User: The target is the DUF1652 domain-containing protein from Stutzerimonas.
Target sequence: MPITFKMASAIVETAFTPLSCRCSHDLSSARIRIYDAATGEPRLLVAGIQMSGFGTAKAVSKLIGELRHELTVVSLYTSLHQPSRLNSD
Starting antibody, heavy and light variable domains: VH: EVQLQQSGPELVKPGASVKISCKASGYTFTDDTMNWVKQSHGKSLEWIGDIDPDDGKISYNQKFKARATLTVDKSSSTAYMELRSLTSEDSAVYYCVKGIDVDDIPFGMDVWGTGTTVTVSS VL: DIVMTQSPASLAVSLGQRATISCRASKSLSYGKNILVHWYQQKPGQPPKLLIYLAKNLESGVPVRFSGSGSGTDFTLNIHPVEEEDVATYYCQHSGERPFTFGSGTKLEIK

Folding the sequences together gives this model.
Amino acid sequence: MPITFKMASAIVETAFTPLSCRCSHDLSSARIRIYDAATGEPRLLVAGIQMSGFGTAKAVSKLIGELRHELTVVSLYTSLHQPSRLNSD
Amino acid sequence: EVQLQQSGPELVKPGASVKISCKASGYTFTDDTMNWVKQSHGKSLEWIGDIDPDDGKISYNQKFKARATLTVDKSSSTAYMELRSLTSEDSAVYYCVKGIDVDDIPFGMDVWGTGTTVTVSS
Amino acid sequence: DIVMTQSPASLAVSLGQRATISCRASKSLSYGKNILVHWYQQKPGQPPKLLIYLAKNLESGVPVRFSGSGSGTDFTLNIHPVEEEDVATYYCQHSGERPFTFGSGTKLEIK
């Protein structure tokens, strides 16, 4: 067990700046919420994350990559449904 | 318990080389980067470089790059630092230090080795 | 290279009082990296030990009387209340870009 959930969550919470990120867990699984810092607008919520995803630096790196991918998918969906359309991001 | 056991003290002549070993235990050696840090008496700590034992990727502080070589032996969970062309300014304590790197960014050096004192004679 | 400037170089504090140690980076790190500063404690005759990571987070087993704050260029380590076992040298370190650099250290003594 090379890193604690506290350290792993602090690392994950740093990775999405300028968006805000919060990690939490119950006894069996973790939850991550990513949101706009200024408005509080939710951008991504992922629940049911296995605690093993926080257990090593390499696992945390993989988790961050997966979250970035999911955030991109959600952003594309939002862009397609807005009155003004963006060509990137 | 995570431990980094370093080789014993070295007394060497100017111009010689030294190779310091650092044997890791209590964690999976390939999971984390290994850093090397120099501590001169009366001076702050200096980062020499790091190596990822999994793929062998190395970064050096440019100050040391010409004279330092970092290697690992995965089968023995041992990291090595060789420092060449020694002068009296290289007399110091050298530490191996386990890092927590995520996306090639270290988030702290959480376990420090026992230290190896190198003394370069006149 | 980013220079980490610590002050004071030494500090004498009465038992039970507050010790405050400052660390300043020679330039601000890019957005998202402005908290990549860590603090280490080195007791006499021992290797350094990680105390605080990411400016403000306590390493496992570190007493809550230690706290860290700051971002950008200015960082602070506080010890309150100061205890006998806190006699040590304290170092800040940034990891926002290579090479990583350390402050010159602050020696804490009990007066």
Each chain is numbered sequentially. Every structure and every binding outcome discussed here is computed; none comes from a measurement.
Trial 1 is heavy D52W + D103Y. Asp52, in CDR-H2, forms a salt bridge with the target's Lys58. Asp103, in CDR-H3, hydrogen-bonds to the target's Ser61 and salt-bridges with its Arg68. Is binding to the target enhanced by this variant?

Reply: No, predicted binding is diminished, so the starting design remains the working design. The model gives no reliable placement for either new side chain. A likely reason is that two negative charges facing target Lys58 and Arg68 disappear together; the trial can't say which loss matters more.

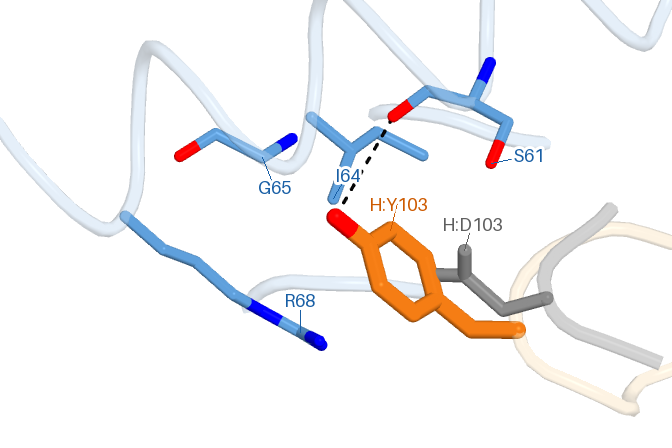
Heavy D103Y, with the old side chain in gray, the new one in orange and the target's Ser61, Ile64, Gly65 and Arg68 in blue. These views use one predicted model apiece and draw its polar contacts as dashes; the discussion ignores those that don't recur across predictions.

User: Trial 2 moves to the light chain with Y53S + L54I. Tyr53, a framework residue beside CDR-L2, packs against target Met7 and hydrogen-bonds to its backbone. Leu54, in CDR-L2, packs against target Ala10 and Ile11. How should this variant be ranked against the working design?

Reply: Below it, by prediction, and the working design stays put. The new contacts can't be read with confidence. Leu to Ile is a mild change, whereas Tyr to Ser removes a large aromatic ring next to Met7, so the serine may be the costlier half. That is inference, since the two were tried together.

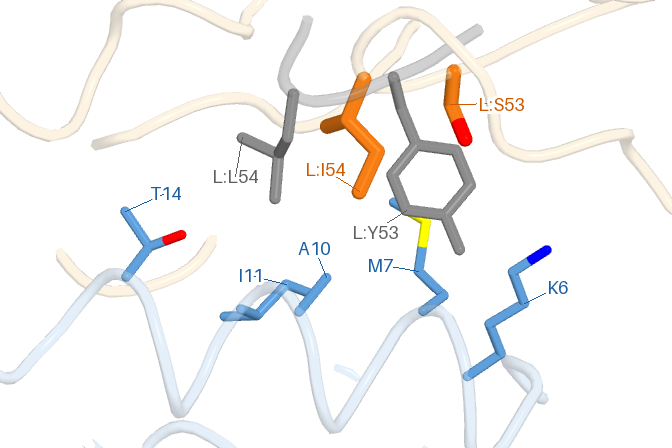
Light Y53S and L54I near the target's Lys6, Met7, Ala10, Ile11 and Thr14.

User: Trial 3 is heavy D54V + light N57D. Heavy Asp54, in CDR-H2, lies against target Lys58. Light Asn57, in CDR-L2, only grazes target Ala10. Would this hurt how the binder sticks to the target?

Reply: Yes, it's predicted to hurt, and it isn't carried forward. Again the modelled pose is too uncertain to show what the new residues do. Valine has no charge to offer Lys58, which may explain the drop, but the light-chain substitution could contribute too.

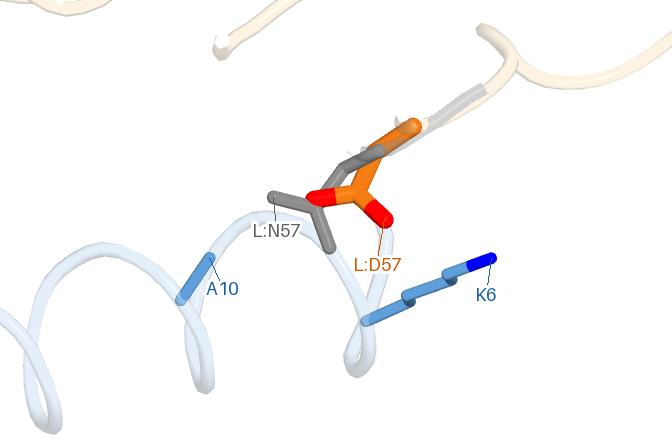
Light N57D, with the target's Lys6 and Ala10.

User: Trial 4 is heavy D54G + F107M. Asp54 is the same neighbour of target Lys58, and Phe107, in CDR-H3, packs against target Ile11. Is this variant predicted to bind more strongly?

Reply: No, it appears to bind more weakly, and the working design is unchanged. No trustworthy contacts emerge for Gly54 or Met107. The pair gives up both the negative charge beside Lys58 and an aromatic ring at Ile11; either could plausibly be to blame.

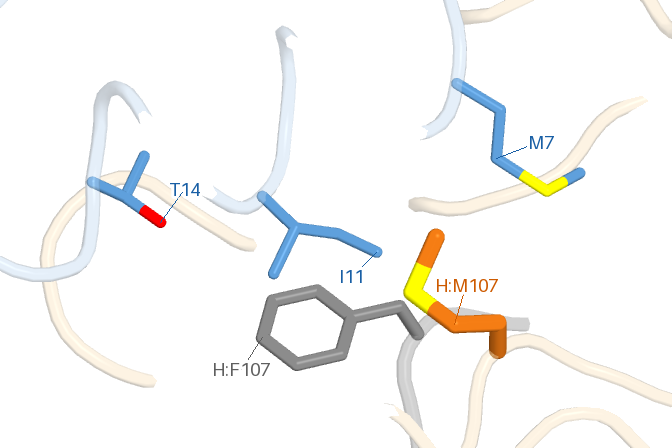
Heavy F107M, with the target's Met7, Ile11 and Thr14.

User: Trial 5 is heavy G108L + light Y53W. Gly108, in CDR-H3, has no lasting contact with the target. Light Tyr53 still packs on Met7 and hydrogen-bonds to its backbone. Does this disrupt the binder's association with the target?

Reply: No, association is predicted to be promoted, and this becomes the working design. Leu108 now packs on target Met7, while Trp53 packs on Lys6 and Met7. The whole pose shifts: light Lys33 gains a salt bridge with target Glu13, and light Leu54 loses Ala10. More nonpolar surface around Met7 probably helps, though credit can't be divided between the two substitutions.

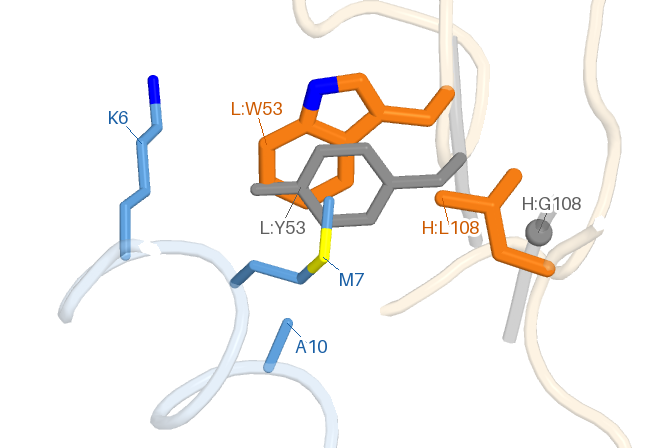
Heavy G108L and light Y53W around the target's Lys6, Met7 and Ala10.

User: Trial 6 is heavy D101K + D103L + I105F, all in CDR-H3. Asp101 merely brushes target Ala57. Asp103 holds Ser61 by a hydrogen bond and Arg68 by a salt bridge. Ile105 packs on Ala15. Say whether this raises binding.

Reply: It does, according to the prediction, and the triple variant is the new working design. Lys101 stays peripheral, near Ala57 and Ser61. Leu103 packs on Ser61 and Ile64 and keeps a hydrogen bond to Ser61 through its own backbone. Phe105 packs on Thr14. The Arg68 salt bridge is evidently dispensable in this setting, perhaps because nonpolar packing makes up for it, but no single substitution is isolated.

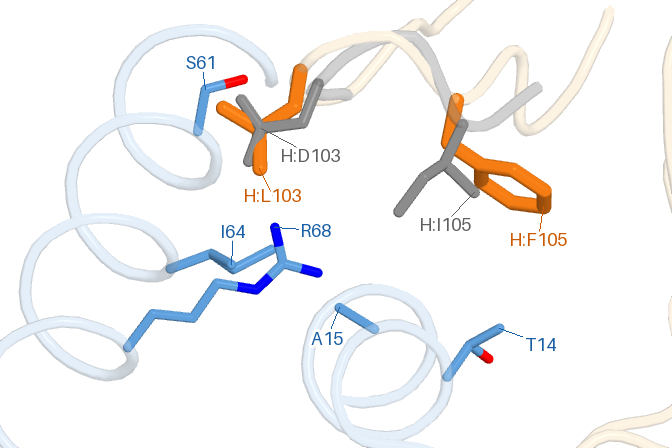
Heavy D103L and I105F, with the target's Thr14, Ala15, Ser61, Ile64 and Arg68.

User: Trial 7 is light Y31G alone. Tyr31, in CDR-L1, packs against target Thr14 and Thr17. Is binding enhanced?

Reply: No, predicted binding is diminished, and Tyr31 stays. Gly31 makes no stable contact. Nearby, light Asn34 loses Ala10, light Leu36 loses Thr14 and heavy Val102 loses Ala57, while light Asn57 gains Lys6. The simplest reading is that glycine has no side chain to replace the tyrosine's packing.

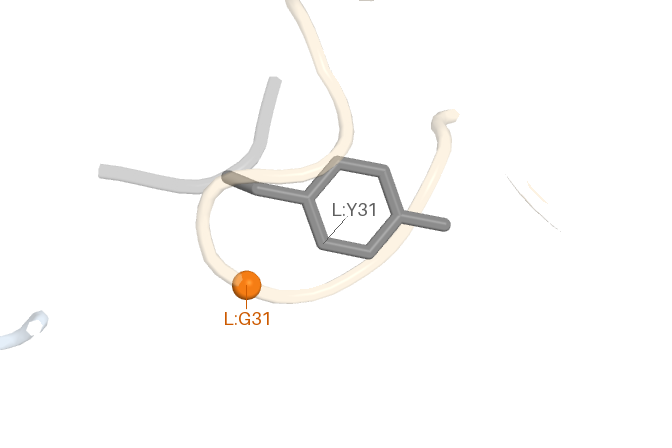
Light Y31G, with the old binder laid onto the new pose and no target residue close enough to be drawn.

User: Trial 8 is heavy L108E, at the position that now packs on target Met7. How should it be ranked against the working design?

Reply: Far below it, by prediction, so Leu108 is retained. The model no longer places this region confidently. A charged glutamate is probably a poor partner for nonpolar Met7, and here the substitution stands alone, so the loss belongs to it.

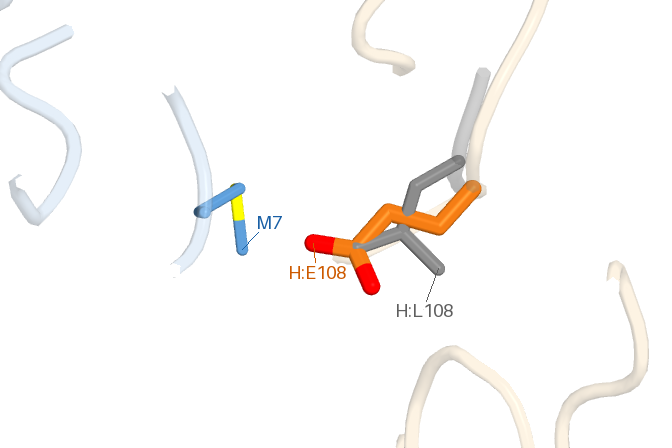
Heavy L108E, with the target's Met7.

User: Trial 9 is heavy D110L. Asp110, late in CDR-H3, has only slight contact with target Met1. Would this hurt binding?

Reply: Yes, it's predicted to hurt, and it is set aside. Leu110 does pack on Met1, but other contacts go: heavy Asp31's hydrogen bond to the Met1 backbone, Ile100's packing on Met7 and Val102's on Ala57. The local gain likely doesn't repay those losses.

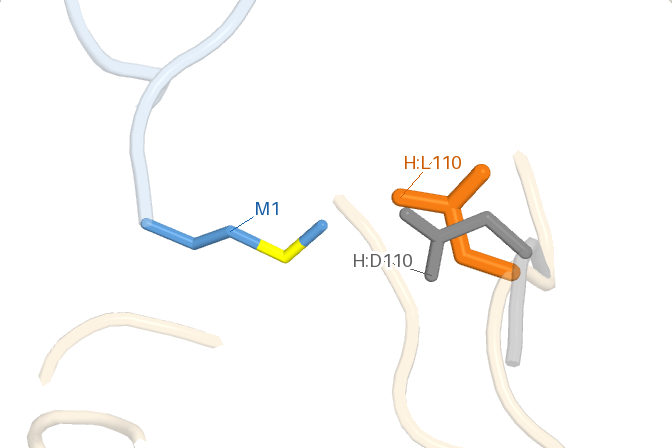
Heavy D110L, with the target's Met1.

User: Trial 10 is heavy P106F. Pro106, in CDR-H3, has no steady contact with the target. Is the variant predicted to bind more strongly?

Reply: Yes, it appears to bind much more strongly, and it becomes the working design. Phe106 packs on target Ile11. Neighbouring Phe105 now reaches Ile11 and Ala15, and Ile100 reaches Ile3. In exchange, Phe107 leaves Ile11, while Asp31 and Lys98 let go of Met1. A large nonpolar ring probably suits this greasy patch.

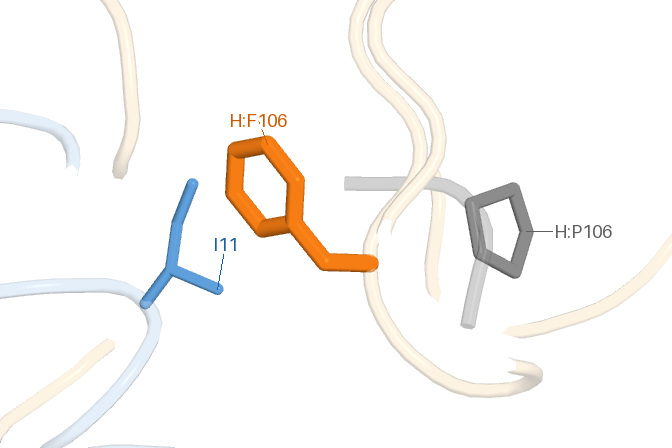
Heavy P106F, with the target's Ile11.

User: Trial 11 is light N57I. Asn57 now packs on target Lys6. Does the substitution disrupt association?

Reply: No, association is predicted to be essentially unaffected, and the working design is kept. Ile57 only skims Lys6 and Ala10. Light Trp53 loses Lys6, and light Asn34 trades its hydrogen bond to Thr14 for packing there. The position seems to lie at the edge of the interface, where small changes count for little.

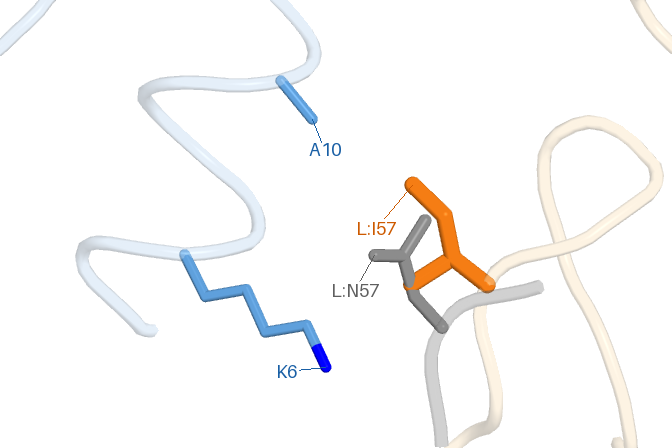
Light N57I, with the target's Lys6 and Ala10.

User: Trial 12 is heavy D31R + light Y31W. Heavy Asp31, in CDR-H1, lightly touches target Thr56, Ala57 and Lys58. Light Tyr31 packs on Thr14. Say whether this raises binding.

Reply: It doesn't; the prediction is that it lowers it, and neither substitution is kept. Yet Trp31 packs on Thr14 and Thr17 and hydrogen-bonds to the Thr14 backbone, and Arg31 has the same faint contacts as before. Those contacts don't explain the drop. A positive arginine near Lys58 may be unfavourable, but the pair leaves that open.

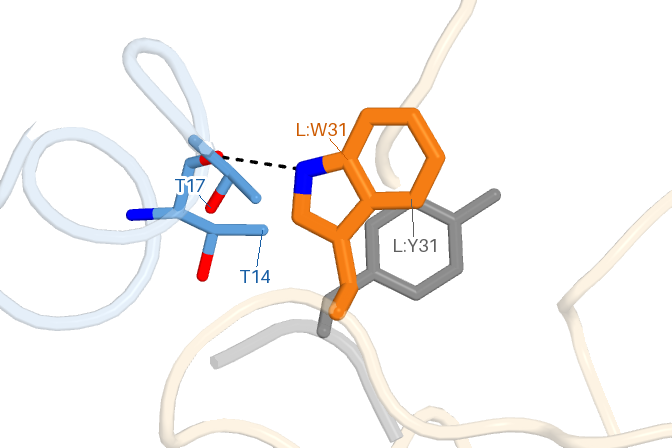
Light Y31W, with the target's Thr14 and Thr17.

User: Trial 13 is heavy G26T + F105R + F106D. Gly26, in CDR-H1, grazes target Met1. Phe105 packs on Ile11, Thr14, Ala15 and Ile64, and Phe106 packs on Ile11. Is binding enhanced?

Reply: No, predicted binding is greatly diminished, and the working design stands. None of the three new residues holds a steady contact. Phe107 returns to Ile11, but that doesn't rescue the design. Swapping two aromatic rings for charged side chains at a nonpolar patch is the likely cause, though the three changes aren't separated.

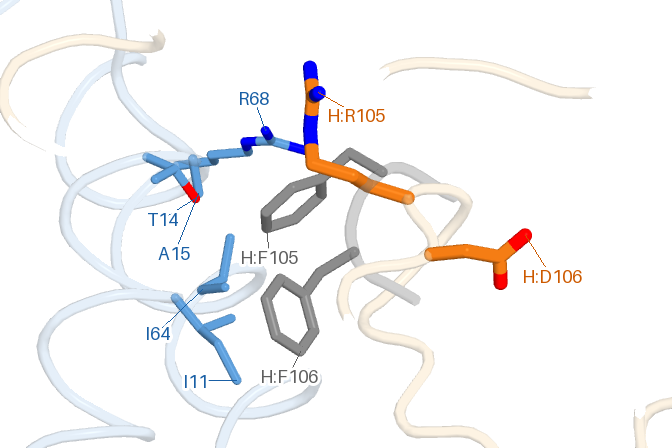
Heavy F105R and F106D, with the target's Ile11, Thr14, Ala15, Ile64 and Arg68.

User: Trial 14 is light N34H. Asn34, in CDR-L1, hydrogen-bonds to target Thr14. How does it rank against the working design?

Reply: Level with it, by prediction, so nothing changes. His34 packs on Ala10 and Thr14 and hydrogen-bonds to Glu13, while light Asn57 gains a hydrogen bond to Lys6. The new contacts may simply offset the lost one.

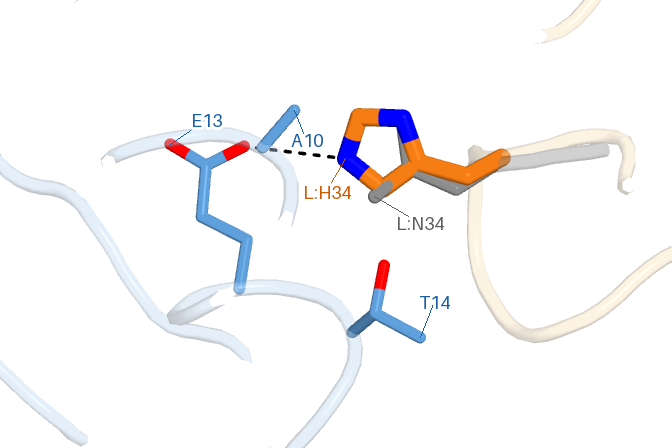
Light N34H, with the target's Ala10, Glu13 and Thr14.

User: Trial 15 is heavy F106Y, which adds just a hydroxyl to the ring packed on target Ile11. Would it hurt?

Reply: Yes, it's predicted to hurt badly, and Phe106 stays. Tyr106 still packs on Ile11 and even hydrogen-bonds to Thr14, while Phe105 loses its packing on Thr14. The contacts don't account for so large a drop; a polar hydroxyl in a nonpolar spot may carry a cost they don't show.

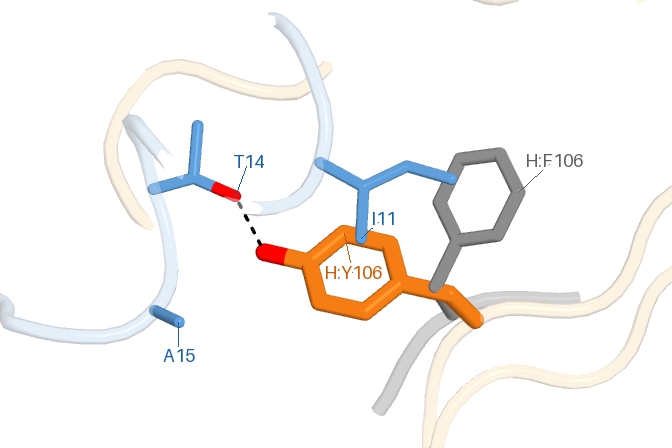
Heavy F106Y, with the target's Ile11, Thr14 and Ala15.

User: Which design finishes as the best, and what does this target want from a binder?

Reply: The best is the trial 10 design, predicted to bind far better than the start. It carries heavy D101K + D103L + I105F + P106F + G108L and light Y53W.
Final design, heavy and light variable domains: VH: EVQLQQSGPELVKPGASVKISCKASGYTFTDDTMNWVKQSHGKSLEWIGDIDPDDGKISYNQKFKARATLTVDKSSSTAYMELRSLTSEDSAVYYCVKGIKVLDFFFLMDVWGTGTTVTVSS VL: DIVMTQSPASLAVSLGQRATISCRASKSLSYGKNILVHWYQQKPGQPPKLLIWLAKNLESGVPVRFSGSGSGTDFTLNIHPVEEEDVATYYCQHSGERPFTFGSGTKLEIK

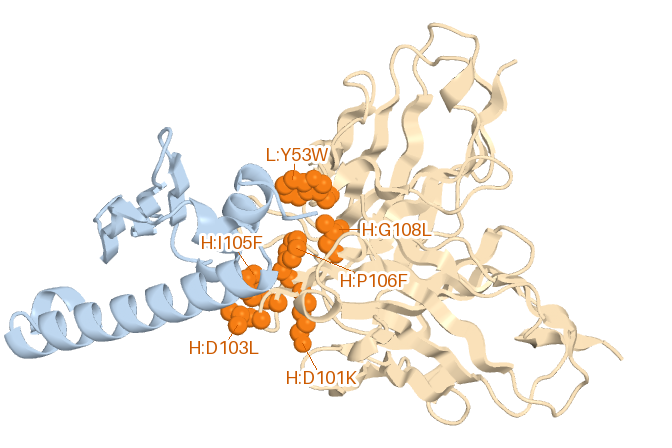
The whole final complex, with the target in pale blue, the binder in pale orange and the side chains that differ from the start as orange spheres.

User: And the general lessons?

Reply: The predictions favor a nonpolar, partly aromatic CDR-H3 set against the target's Ile3, Met7, Ile11, Ala15, Val60 and Ile64. Heavy 106 is the clearest case: Phe is strongly favored, and even Tyr is heavily penalized. Heavy 108 favors Leu over Glu. Phe at 105 and Leu at 103 sit in the best design, but each arrived with other substitutions, so their separate worth is unproven. Ile100 and Val102 also pack here and were never varied.

On the light chain, position 31 needs a side chain that packs on Thr14; Tyr serves, Gly falls short, and Trp remains unresolved. Trp53 looks favorable beside Lys6, Met7 and Ala10, with the caveat that it came alongside heavy Leu108. Positions 34 and 57 appear tolerant: His and Ile, respectively, made little difference.

Near the target's Lys58, keeping heavy Asp54 is the safer choice. Both variants lacking it ranked lower, though each carried a second change, and in the final model it forms a salt bridge with that lysine. What to avoid, above all, is charge or added polarity where CDR-H3 meets the nonpolar patch. A new contact is no guarantee either: heavy D110L and F106Y each gained one and still fell in the predictions.